Designing an antibody Fv against a Tox-PL-2 domain-containing protein

The target is a Tox-PL-2 domain-containing protein from Cyanophyceae, or possibly one domain of it: MSDFSDEEIYREIGAIVSEYDILKCDECAKAVLKWLAENRIAGKLLRLKTRFDDEDFILSERMLQKGLGESITENGTHYGVEVRGRVFDNLSAQGMFRTEWVKDFSCPSDEFVVEELENFD

The starting binder is an antibody Fv: VH: QVQLVQSGAEVKKPGSSVKVSCKASGYTFTSYFISWVRQAPGQGLEYLGIIYPVRNTTNYNEKFKGRVTITADKSTSTAYMELSSLRSEDTAVYYCARGDPKRGLVLHYLDVWGQGTMVTVSS VL: DVVMTQSPLSLPVTLGQPASISCRSSQSVVTSQGITFLYWFQQRPGQSPRRLIYKASKRDSGVPDRFSGSGSGTDFTLKISRVEAEDVGVYYCMQSLQLPPTFGQGTKLEIK

Computed backbone of the complex, before any changes:
């Protein structure tokens, strides 16, 4: 069992993800997973991918509301890490419930595949 | 082929509202932004706002103080811009134009324009 | 908002001669990764604007080779190597790195 409270975990992960710019979602997720492993805390790697291969961009409502109307990806793929019921990614330091995290994203078909992965690949 | 066709000219009184339509054809409507830009007679271009049609996600030029509302109807491939509390200064040609949210750091804004809609605000 | 300043505002040119239009932004319009969000538009009399140049230097499809864009950071130039009668109109630069996108005042190109 970890010695961290949920609030302490969220604060530490928030600090980690804040260091990663747009388009750095994979590096962000790797850093979070590394910290979780070092502290024996369980986490889930989530991959959100556009359903159709010809859709290679994803827009984030979080980013568009900040005035940043550019794609968060170059290949239709985005990563997050779910820890203690909240998903963290490079786009904001606050965790989100998975359903809210998925709903933040748009692509042309509005169809995504969300998978839990063991490793990147 | 790729086209944006706008609704016709309108004459409005101060204090009223106008709603301009922009019908897209020749491309996948949900793959592009629609932006709205206006041009007062003899003047330059001024940006009003942008919509991504999939879920009507918008961003507005703050100058318009909540007077502008942009919406889209995916089933008809049509975007709308509504400007309320009209003033004589709002007399302009209003254009829709599409923007490419192309992958990564490359946004190709305003590559195709509608024909424009003249809105005249007079007593 | 990012302010875009064009010069000259009026540009009379003799047919067949070159033309040059300057655009300066109040802030850099280049990302940390070197991508430039600078565009040039042409508006012929009575017509909608038409995009000519994106990424400061890339010509759109169907734009003649006599149009070229250059520059970096905050200073950009549109050049027409040999002006033709069909080039009459108003030219605008625009940035889209920061919302709202903002336009220069326009440069009216006329034939002498």
């Amino acid at each position: 069992m970890s010695d961290f409270s949920d609030e302490e975990i969220y604060r530490e992960i928030g600090a980690i993800v804040s260091e990663y710019d747009i388009l750095k979602c994979d590096e962000c997720a790797k850093a979070v997973l590394k910290w979780l492993a070092e502290n024996r805390i369980a986490g889930k790697l989530l991959r959100l991918k556009t359903r159709f291969d010809d859709e290679d961009f994803i827009l984030s409502e979080r980013m568009l509301q900040k005035g940043l109307g550019e794609s968060i990806t170059e290949n239709g793929t985005h990563y997050g890490v779910e820890v203690r019921g909240r998903v963290f990614d490079n786009l904001s330091a606050q965790g989100m419930f998975r359903t809210e995290w998925v709903k933040d994203f748009s692509c042309p078909s509005d169809e995504f595949v969300v998978e839990e992965l063991e490793n990147f690949d | 082929q790729v086209q944006l066709v706008q609704s016709g000219a309108e004459v409005k009184k101060p204090g009223s509202s106008v709603k301009v339509s922009c019908k897209a054809s020749g491309y996948t409507f949900t793959s592009y932004f629609i932006s709205w830009v206006r041009q007062a007679p003899g003047q330059g271009l001024e940006y009003l706002g942008i919509i991504y049609p999939v879920r009507n996600t918008t961003n507005y030029n703050e100058k318009f103080k909540g007077r502008v509302t942009i919406t889209a109807d995916k089933s008809t491939s049509t975007a709308y811009m509504e400007l309320s509390s009209l003033r004589s200064e709002d007399t302009a040609v209003y254009y829709c134009a599409r923007g490419d949210p192309k992958r990564g750091l490359v946004l190709h804004y305003l590559d195709v324009w509608g024909q424009g809609t003249m809105v005249t605000v007079s007593s | 908002d990012v302010v875009m300043t064009q010069s000259p505002l009026s540009l009379p040119v003799t047919l067949g001669q070159p033309a040059s239009i300057s655009c300066r932004s109040s802030q850099s319009v280049v990302t940390s990764q070197g991508i430039t969000f600078l565009y040039w538009f042409q508006q012929r009399p009575g017509q909608s604007p038409r995009r000519l140049i994106y990424k400061a230097s890339k010509r759109d499809s169907g734009v003649p080779d006599r149009f070229s864009g250059s520059g970096s950071g905050t200073d950009f130039t549109l050049k027409i190597s040999r002006v033709e009668a069909e080039d009459v109109g108003v030219y605008y630069c625009m940035q889209s790195l920061q919302l709202p996108p903002t336009f220069g005042q326009g440069t009216k190109l006329e034939i002498k």

Residues are numbered sequentially along each chain, not by an antibody scheme. Structures and outcomes alike are computed by a predictive model, not measured in an assay.

The site is mostly loops. Heavy-chain Y52 and P101 lie against the target's hydrophobic F57 and L59, while CDR-H2 also reaches target E61, L64 and the stretch from K103 to D110. CDR-H1 meets target P108, CDR-H3 meets target G69 and E70, and light-chain L99 rests on target G67. Each mutant is built on the running best, initially this design.

The first mutant combines heavy-chain Y52L and V54Y. Y52 touches target F57, L59 and S106, and V54 touches target P108 and D110. If tested, the pair is predicted to come out far behind the running best. No reliable pose emerges, so contacts cannot explain why, though losing a ring at one position and crowding the other are both plausible.

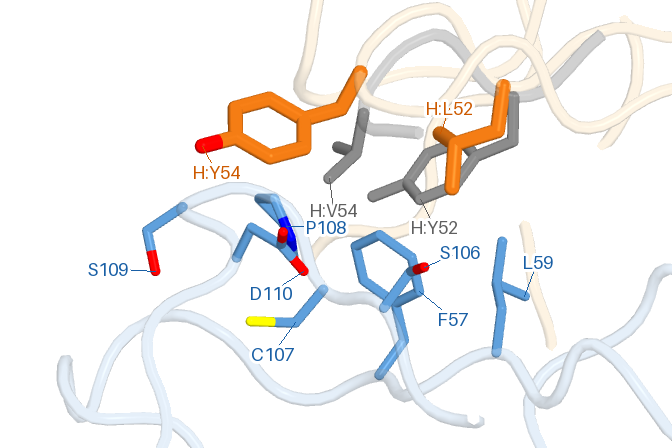
Heavy-chain Y52L and V54Y near target F57, L59, P108 and D110, with old side chains gray, new ones orange and target residues blue. Dashes in these pictures mark polar contacts in a single prediction; the text follows the consensus of the predictions, so the two can differ.

Heavy-chain Y52R replaces the same ring, paired with heavy-chain T58V, where the threonine only grazes target L64. Once these are made, the binder is expected to grip far more loosely. The model cannot place it with confidence; a charged arginine may be a poor match for the target's F57 and L59.

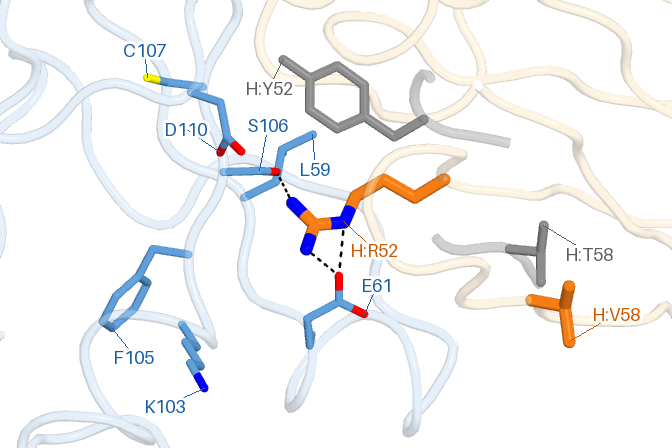
Heavy-chain Y52R and T58V near target L59, E61 and S106.

Heavy-chain G104E and Y109L alter the fringe of the interface, where G104 skims target E70, S71, T73 and E74, and Y109 skims target G69. Predicted binding rises, and both mutations are carried forward. Neither new residue holds a steady contact, but heavy-chain V54 gains target S106 and heavy-chain T57 gains target L59, while heavy-chain L107 leaves target E70. The benefit may be indirect, through the shape of CDR-H3.

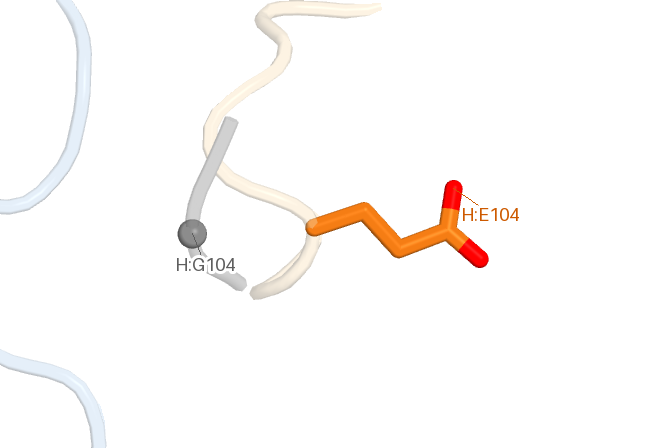
Heavy-chain G104E, with the old binder laid onto the new pose and no target residue near enough to draw.

The next mutant carries heavy-chain T30V, R55Y and T57N with light-chain L99I. T30 hydrogen-bonds to the backbone of target P108, and R55 to that of target K103 while forming a salt bridge with target D110. T57 touches target L59, E61 and L64, and L99 touches target G67. The set is a large predicted loss for binding. There is no dependable pose to inspect, but valine cannot supply threonine's hydroxyl, nor tyrosine arginine's charge.

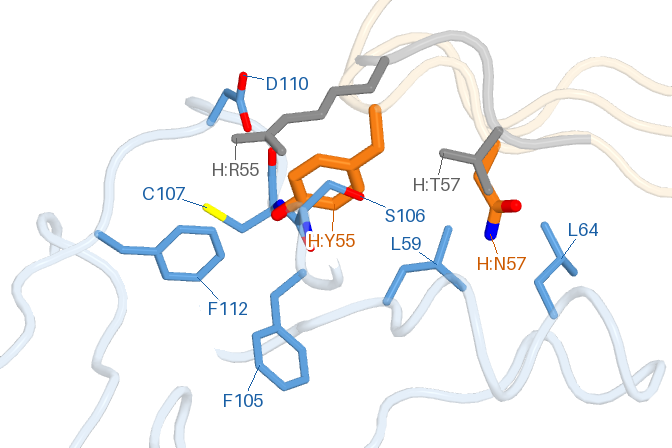
Heavy-chain R55Y and T57N, laid onto the earlier pose, near target L59, L64 and D110.

Heavy-chain T57Y and L107F put rings where threonine meets target L59, E61 and L64 and leucine meets target G69. This mutant is predicted to finish behind the running best. Y57 reaches target S106 and bonds to the backbone of target K103 but gives up target L59. F107 moves to target E70, and heavy-chain F33 loses target F57. The added contacts may not repay the disturbed hydrophobic packing.

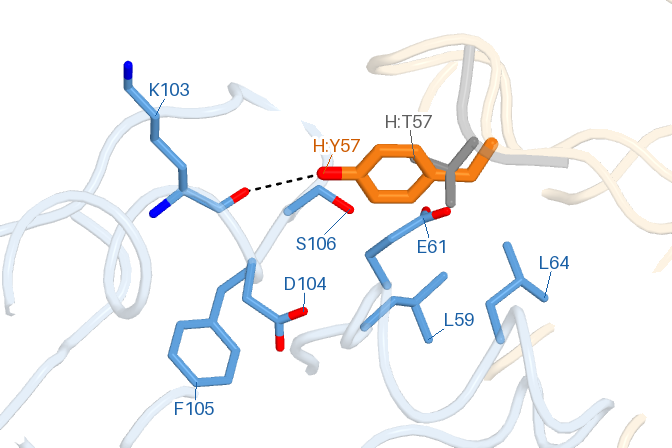
Heavy-chain T57Y among target L59, E61, L64, K103 and S106.

Heavy-chain T30L and N59L replace polar residues that hydrogen-bond to the target backbone at P108 and L64, respectively. With both made, the modelled grip is far looser. Each leucine makes only glancing contact, and both bonds vanish. Although proline and leucine are hydrophobic neighbors, their exposed backbone probably calls for a polar partner.

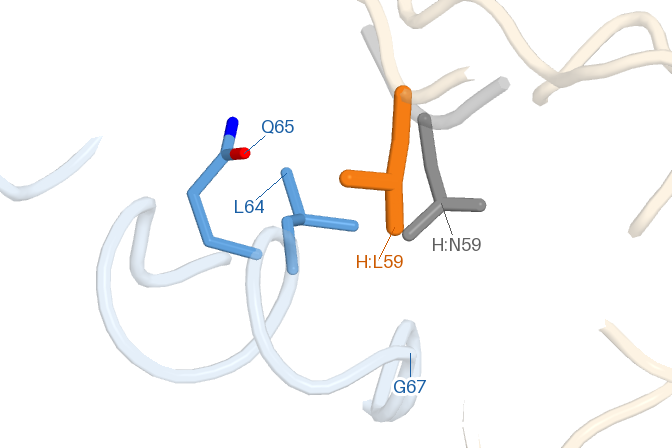
Heavy-chain N59L beside target L64, Q65 and G67.

Heavy-chain T30I and N59R change those same backbone partners, together with heavy-chain Y52W and P101A. Y52 now lies on target F57, L59, S106 and C107, and P101 on target F57. Computed binding drops steeply. Without a trustworthy pose, the effect of the bulkier ring cannot be separated from the other changes.

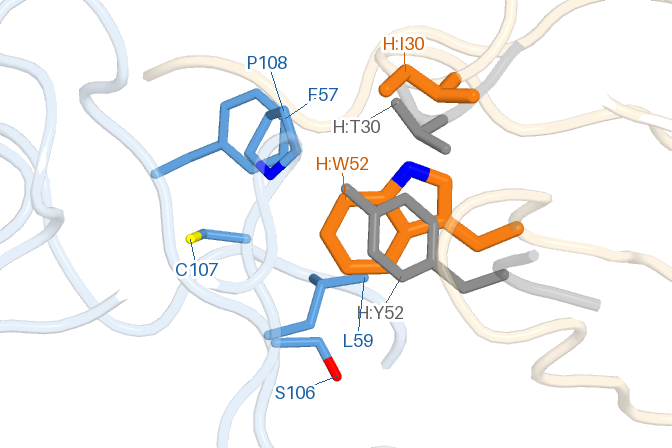
Heavy-chain Y52W and T30I near target F57, L59 and P108.

Heavy-chain F33L, V54I and R55Y come with light-chain L99T. F33 covers target F57 and L59; V54 touches target S106, P108 and D110; R55 holds target K103 and D110; and L99 meets target G67. The combination is a predicted loss for binding. The pose shifts: I54 has no stable partner, Y55 lies on target E61 without the salt bridge, and heavy-chain T30 releases target P108. L33 finds target L59, L64 and G69, and T99 keeps its contact. Losing the hold around target P108 and D110 is a likely cost.

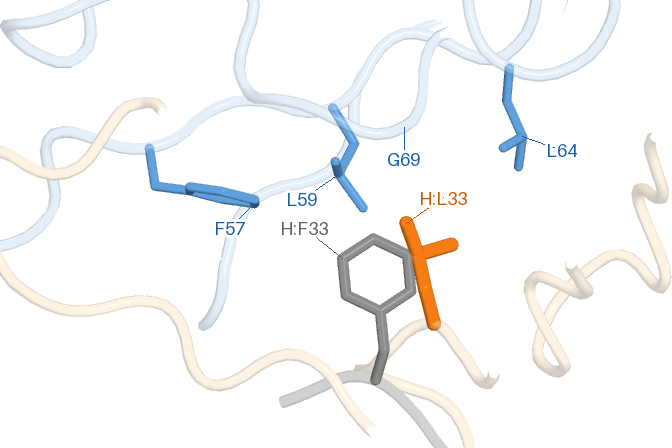
Heavy-chain F33L with target F57, L59, L64 and G69.

Another mutant joins heavy-chain Y52M, R55Y and R103F to light-chain F37K. Y52 sits on the target's hydrophobic patch and R55 pairs with target D110, whereas R103 has no lasting contact and F37 only brushes target E70. If tested, it is expected to fall far behind the running best. Its placement is uncertain, but removing the ring at 52 and the salt bridge together is a plausible cause.

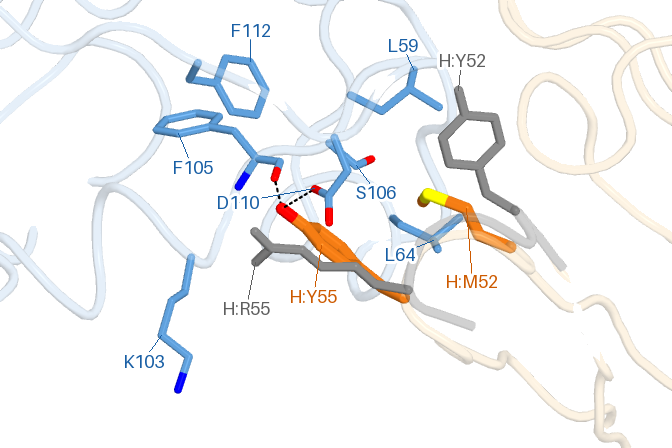
Heavy-chain R55Y and Y52M near target L59, K103, S106 and D110.

Heavy-chain Y52F removes just the hydroxyl from the ring on target F57, L59, S106 and C107, while heavy-chain R103Q changes a residue with no steady partner. The binder is predicted to hold on more loosely. F52 keeps all but target C107, yet heavy-chain T30 loses target P108 and heavy-chain F33 loses target F57. Either mutation could lie behind these rearrangements.

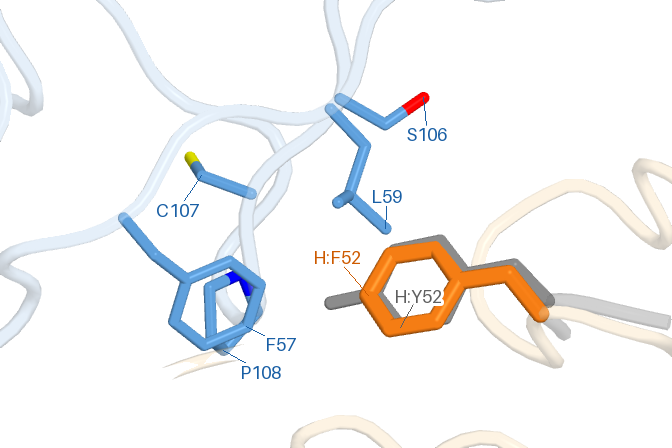
Heavy-chain Y52F against target F57, L59, S106 and C107.

Heavy-chain P101I changes a proline resting on target F57, and light-chain F37Q a ring that brushes target E70. Predicted binding rises, making this the running best. I101 still touches target F57, and Q37 has no firm contact in this pose. Elsewhere, heavy-chain V106 meets target E70, heavy-chain R55 meets target S106, and light-chain Q98 bonds to the backbone of target K66. The gain may come from neighboring loops settling differently.

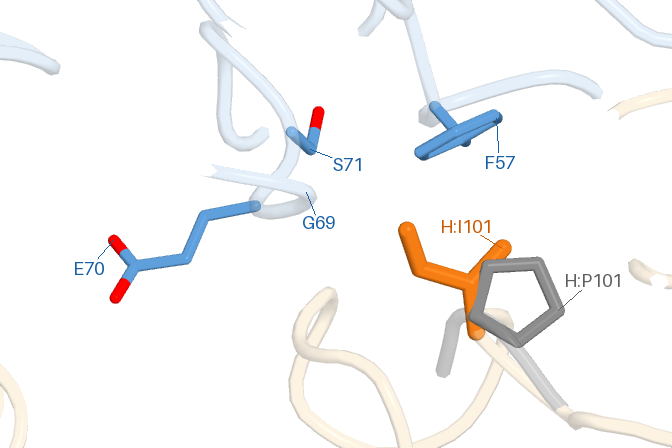
Heavy-chain P101I near target F57, G69, E70 and S71.

Heavy-chain R55N, T57Y and L107N are combined with light-chain Q33L. R55 bridges to target D110, T57 touches target L59, E61 and L64, L107 touches target G69, and Q33 touches target L23. Together they are a large computed loss for binding. No convincing pose results, though neutralizing position 55 and enlarging position 57 have each accompanied losses before.

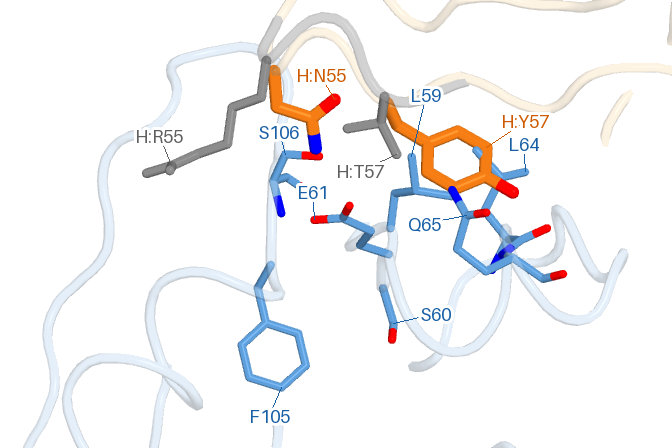
Heavy-chain T57Y and R55N, laid onto the earlier pose, near target L59, E61, L64 and S106.

Heavy-chain L105P is paired with light-chain T31N. L105 lies against target D56, F57 and E74 and shares a backbone hydrogen bond with target S71, while T31 touches target E70. The mutant is predicted to come out about level with the running best and is not kept. Proline preserves the packing but, lacking a backbone NH, cannot donate a hydrogen bond. N31 scarcely reaches target E70, which light-chain S32 now bonds to, so losses and gains may cancel.

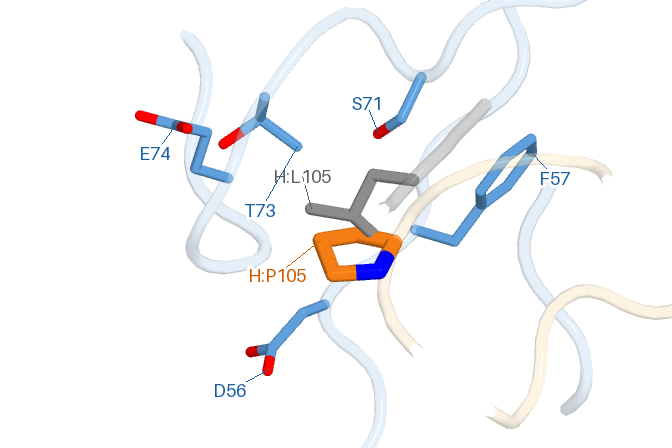
Heavy-chain L105P beside target D56, F57, S71 and E74.

Heavy-chain R55T shortens the residue touching target S106 and D110, and light-chain S32D adds a charge where serine grazes target I22 and E70. Once both are made, the expected grip is looser. T55 hydrogen-bonds to target S106 but forms no salt bridge, and D32 sits close to target D21. A lost attraction and a new repulsion could both contribute.

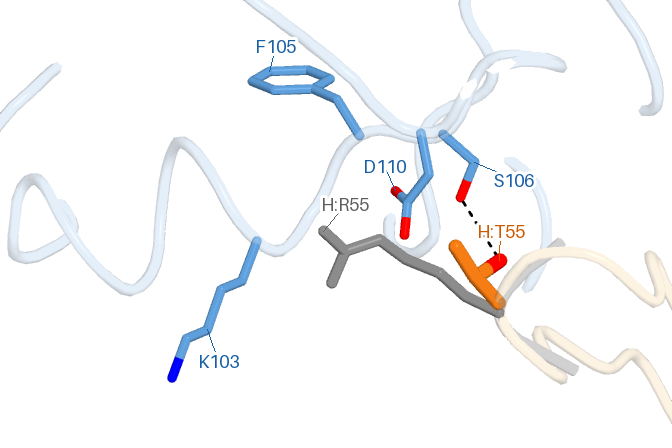
Heavy-chain R55T with target K103, F105, S106 and D110.

Heavy-chain Y52F returns with heavy-chain R55K, altering the ring on the hydrophobic patch and the partner of target D110. Modelled binding stays about level, and the running best is unchanged. F52 still covers target F57, L59 and S106, while K55 keeps the salt bridge and bonds to the backbone of target K103 and F105. This suggests that the ring and the positive charge matter more than the exact residues.

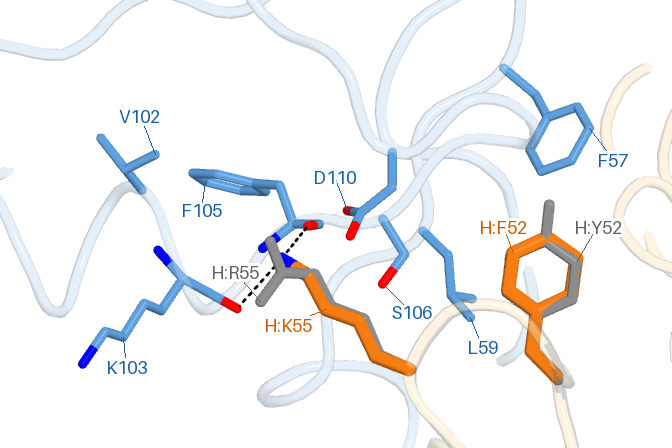
Heavy-chain R55K and Y52F near target F57, L59, K103 and D110.

Heavy-chain Y52F is next combined with heavy-chain T57S, L105P and V106T. Y52 touches target F57, L59, S106 and C107; T57 touches target L59, E61 and L64; L105 meets target D56, F57, S71 and E74; and V106 meets target E70. The set is a predicted gain for binding, and all four are carried forward. S57 hydrogen-bonds to target E61, F52 trades target F57 for P108, P105 retains the packing, and T106 makes only light contact. The backbone of heavy-chain L107 also bonds to target E70. The new bonds may explain the gain, but no single mutation can be credited.

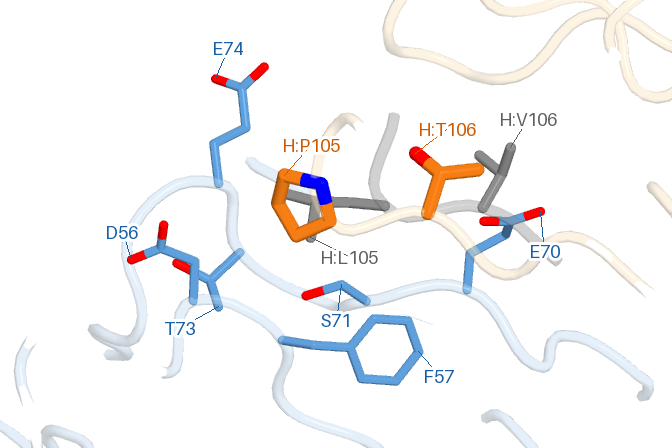
Heavy-chain L105P and V106T near target D56, F57, E70 and E74.

Heavy-chain G99S accompanies light-chain Q37M, K58N and Q98N. G99 and K58 have no steady target partners, but Q37 now hydrogen-bonds to target E70, and Q98 to the backbone of target K66 and G67. If tested, this mutant is expected to trail the running best. The bonds of both glutamines disappear, probably because methionine has no side-chain donor and asparagine is too short, and heavy-chain L107 loses its bond to target E70.

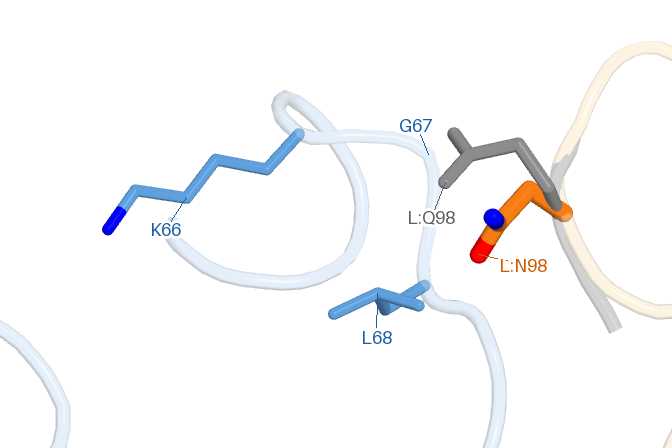
Light-chain Q98N beside target K66, G67 and L68.

The best design overall carries heavy-chain Y52F, T57S, P101I, G104E, L105P, V106T and Y109L with light-chain F37Q. Its interface is confidently modelled, and it is predicted to bind far better than the start: VH: QVQLVQSGAEVKKPGSSVKVSCKASGYTFTSYFISWVRQAPGQGLEYLGIIFPVRNSTNYNEKFKGRVTITADKSTSTAYMELSSLRSEDTAVYYCARGDIKREPTLHLLDVWGQGTMVTVSS VL: DVVMTQSPLSLPVTLGQPASISCRSSQSVVTSQGITQLYWFQQRPGQSPRRLIYKASKRDSGVPDRFSGSGSGTDFTLKISRVEAEDVGVYYCMQSLQLPPTFGQGTKLEIK

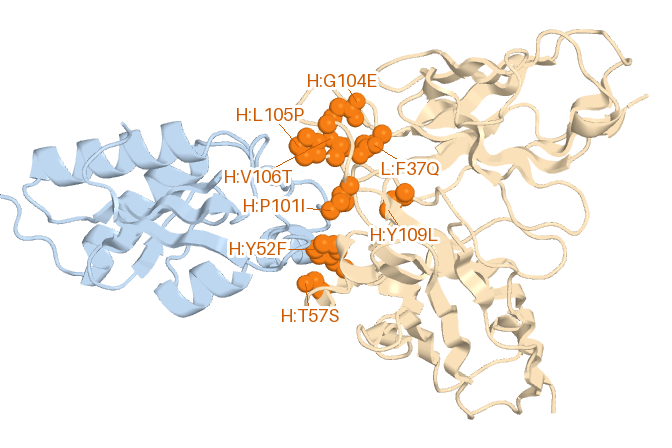
The whole final complex, with the target pale blue, the binder pale orange and side chains that differ from the start as orange spheres.

The predictions favor a hydrophobic center ringed by polar contacts, although every mutant changes several residues, so each preference is an inference. Heavy-chain F33, F52, V54, I101, P105 and L107 together cover target F57, L59 and P108. Heavy-chain position 52 appears to want phenylalanine or tyrosine, and position 55 arginine or lysine to pair with target D110. Around them, the favored residues are a small hydroxyl side chain at heavy-chain 57 for target E61, asparagine at heavy-chain 59 for the backbone of target L64, and glutamines at light-chain 37 and 98 for target E70 and the backbone of target K66 and G67.

The predictions argue against neutralizing heavy-chain 55, placing large rings at heavy-chain 54 or 57, and setting an acid near target D21. They also disfavor swapping hydrogen-bonding residues for hydrophobic ones, including heavy-chain T30, even though its bond to target P108 is absent from the final pose.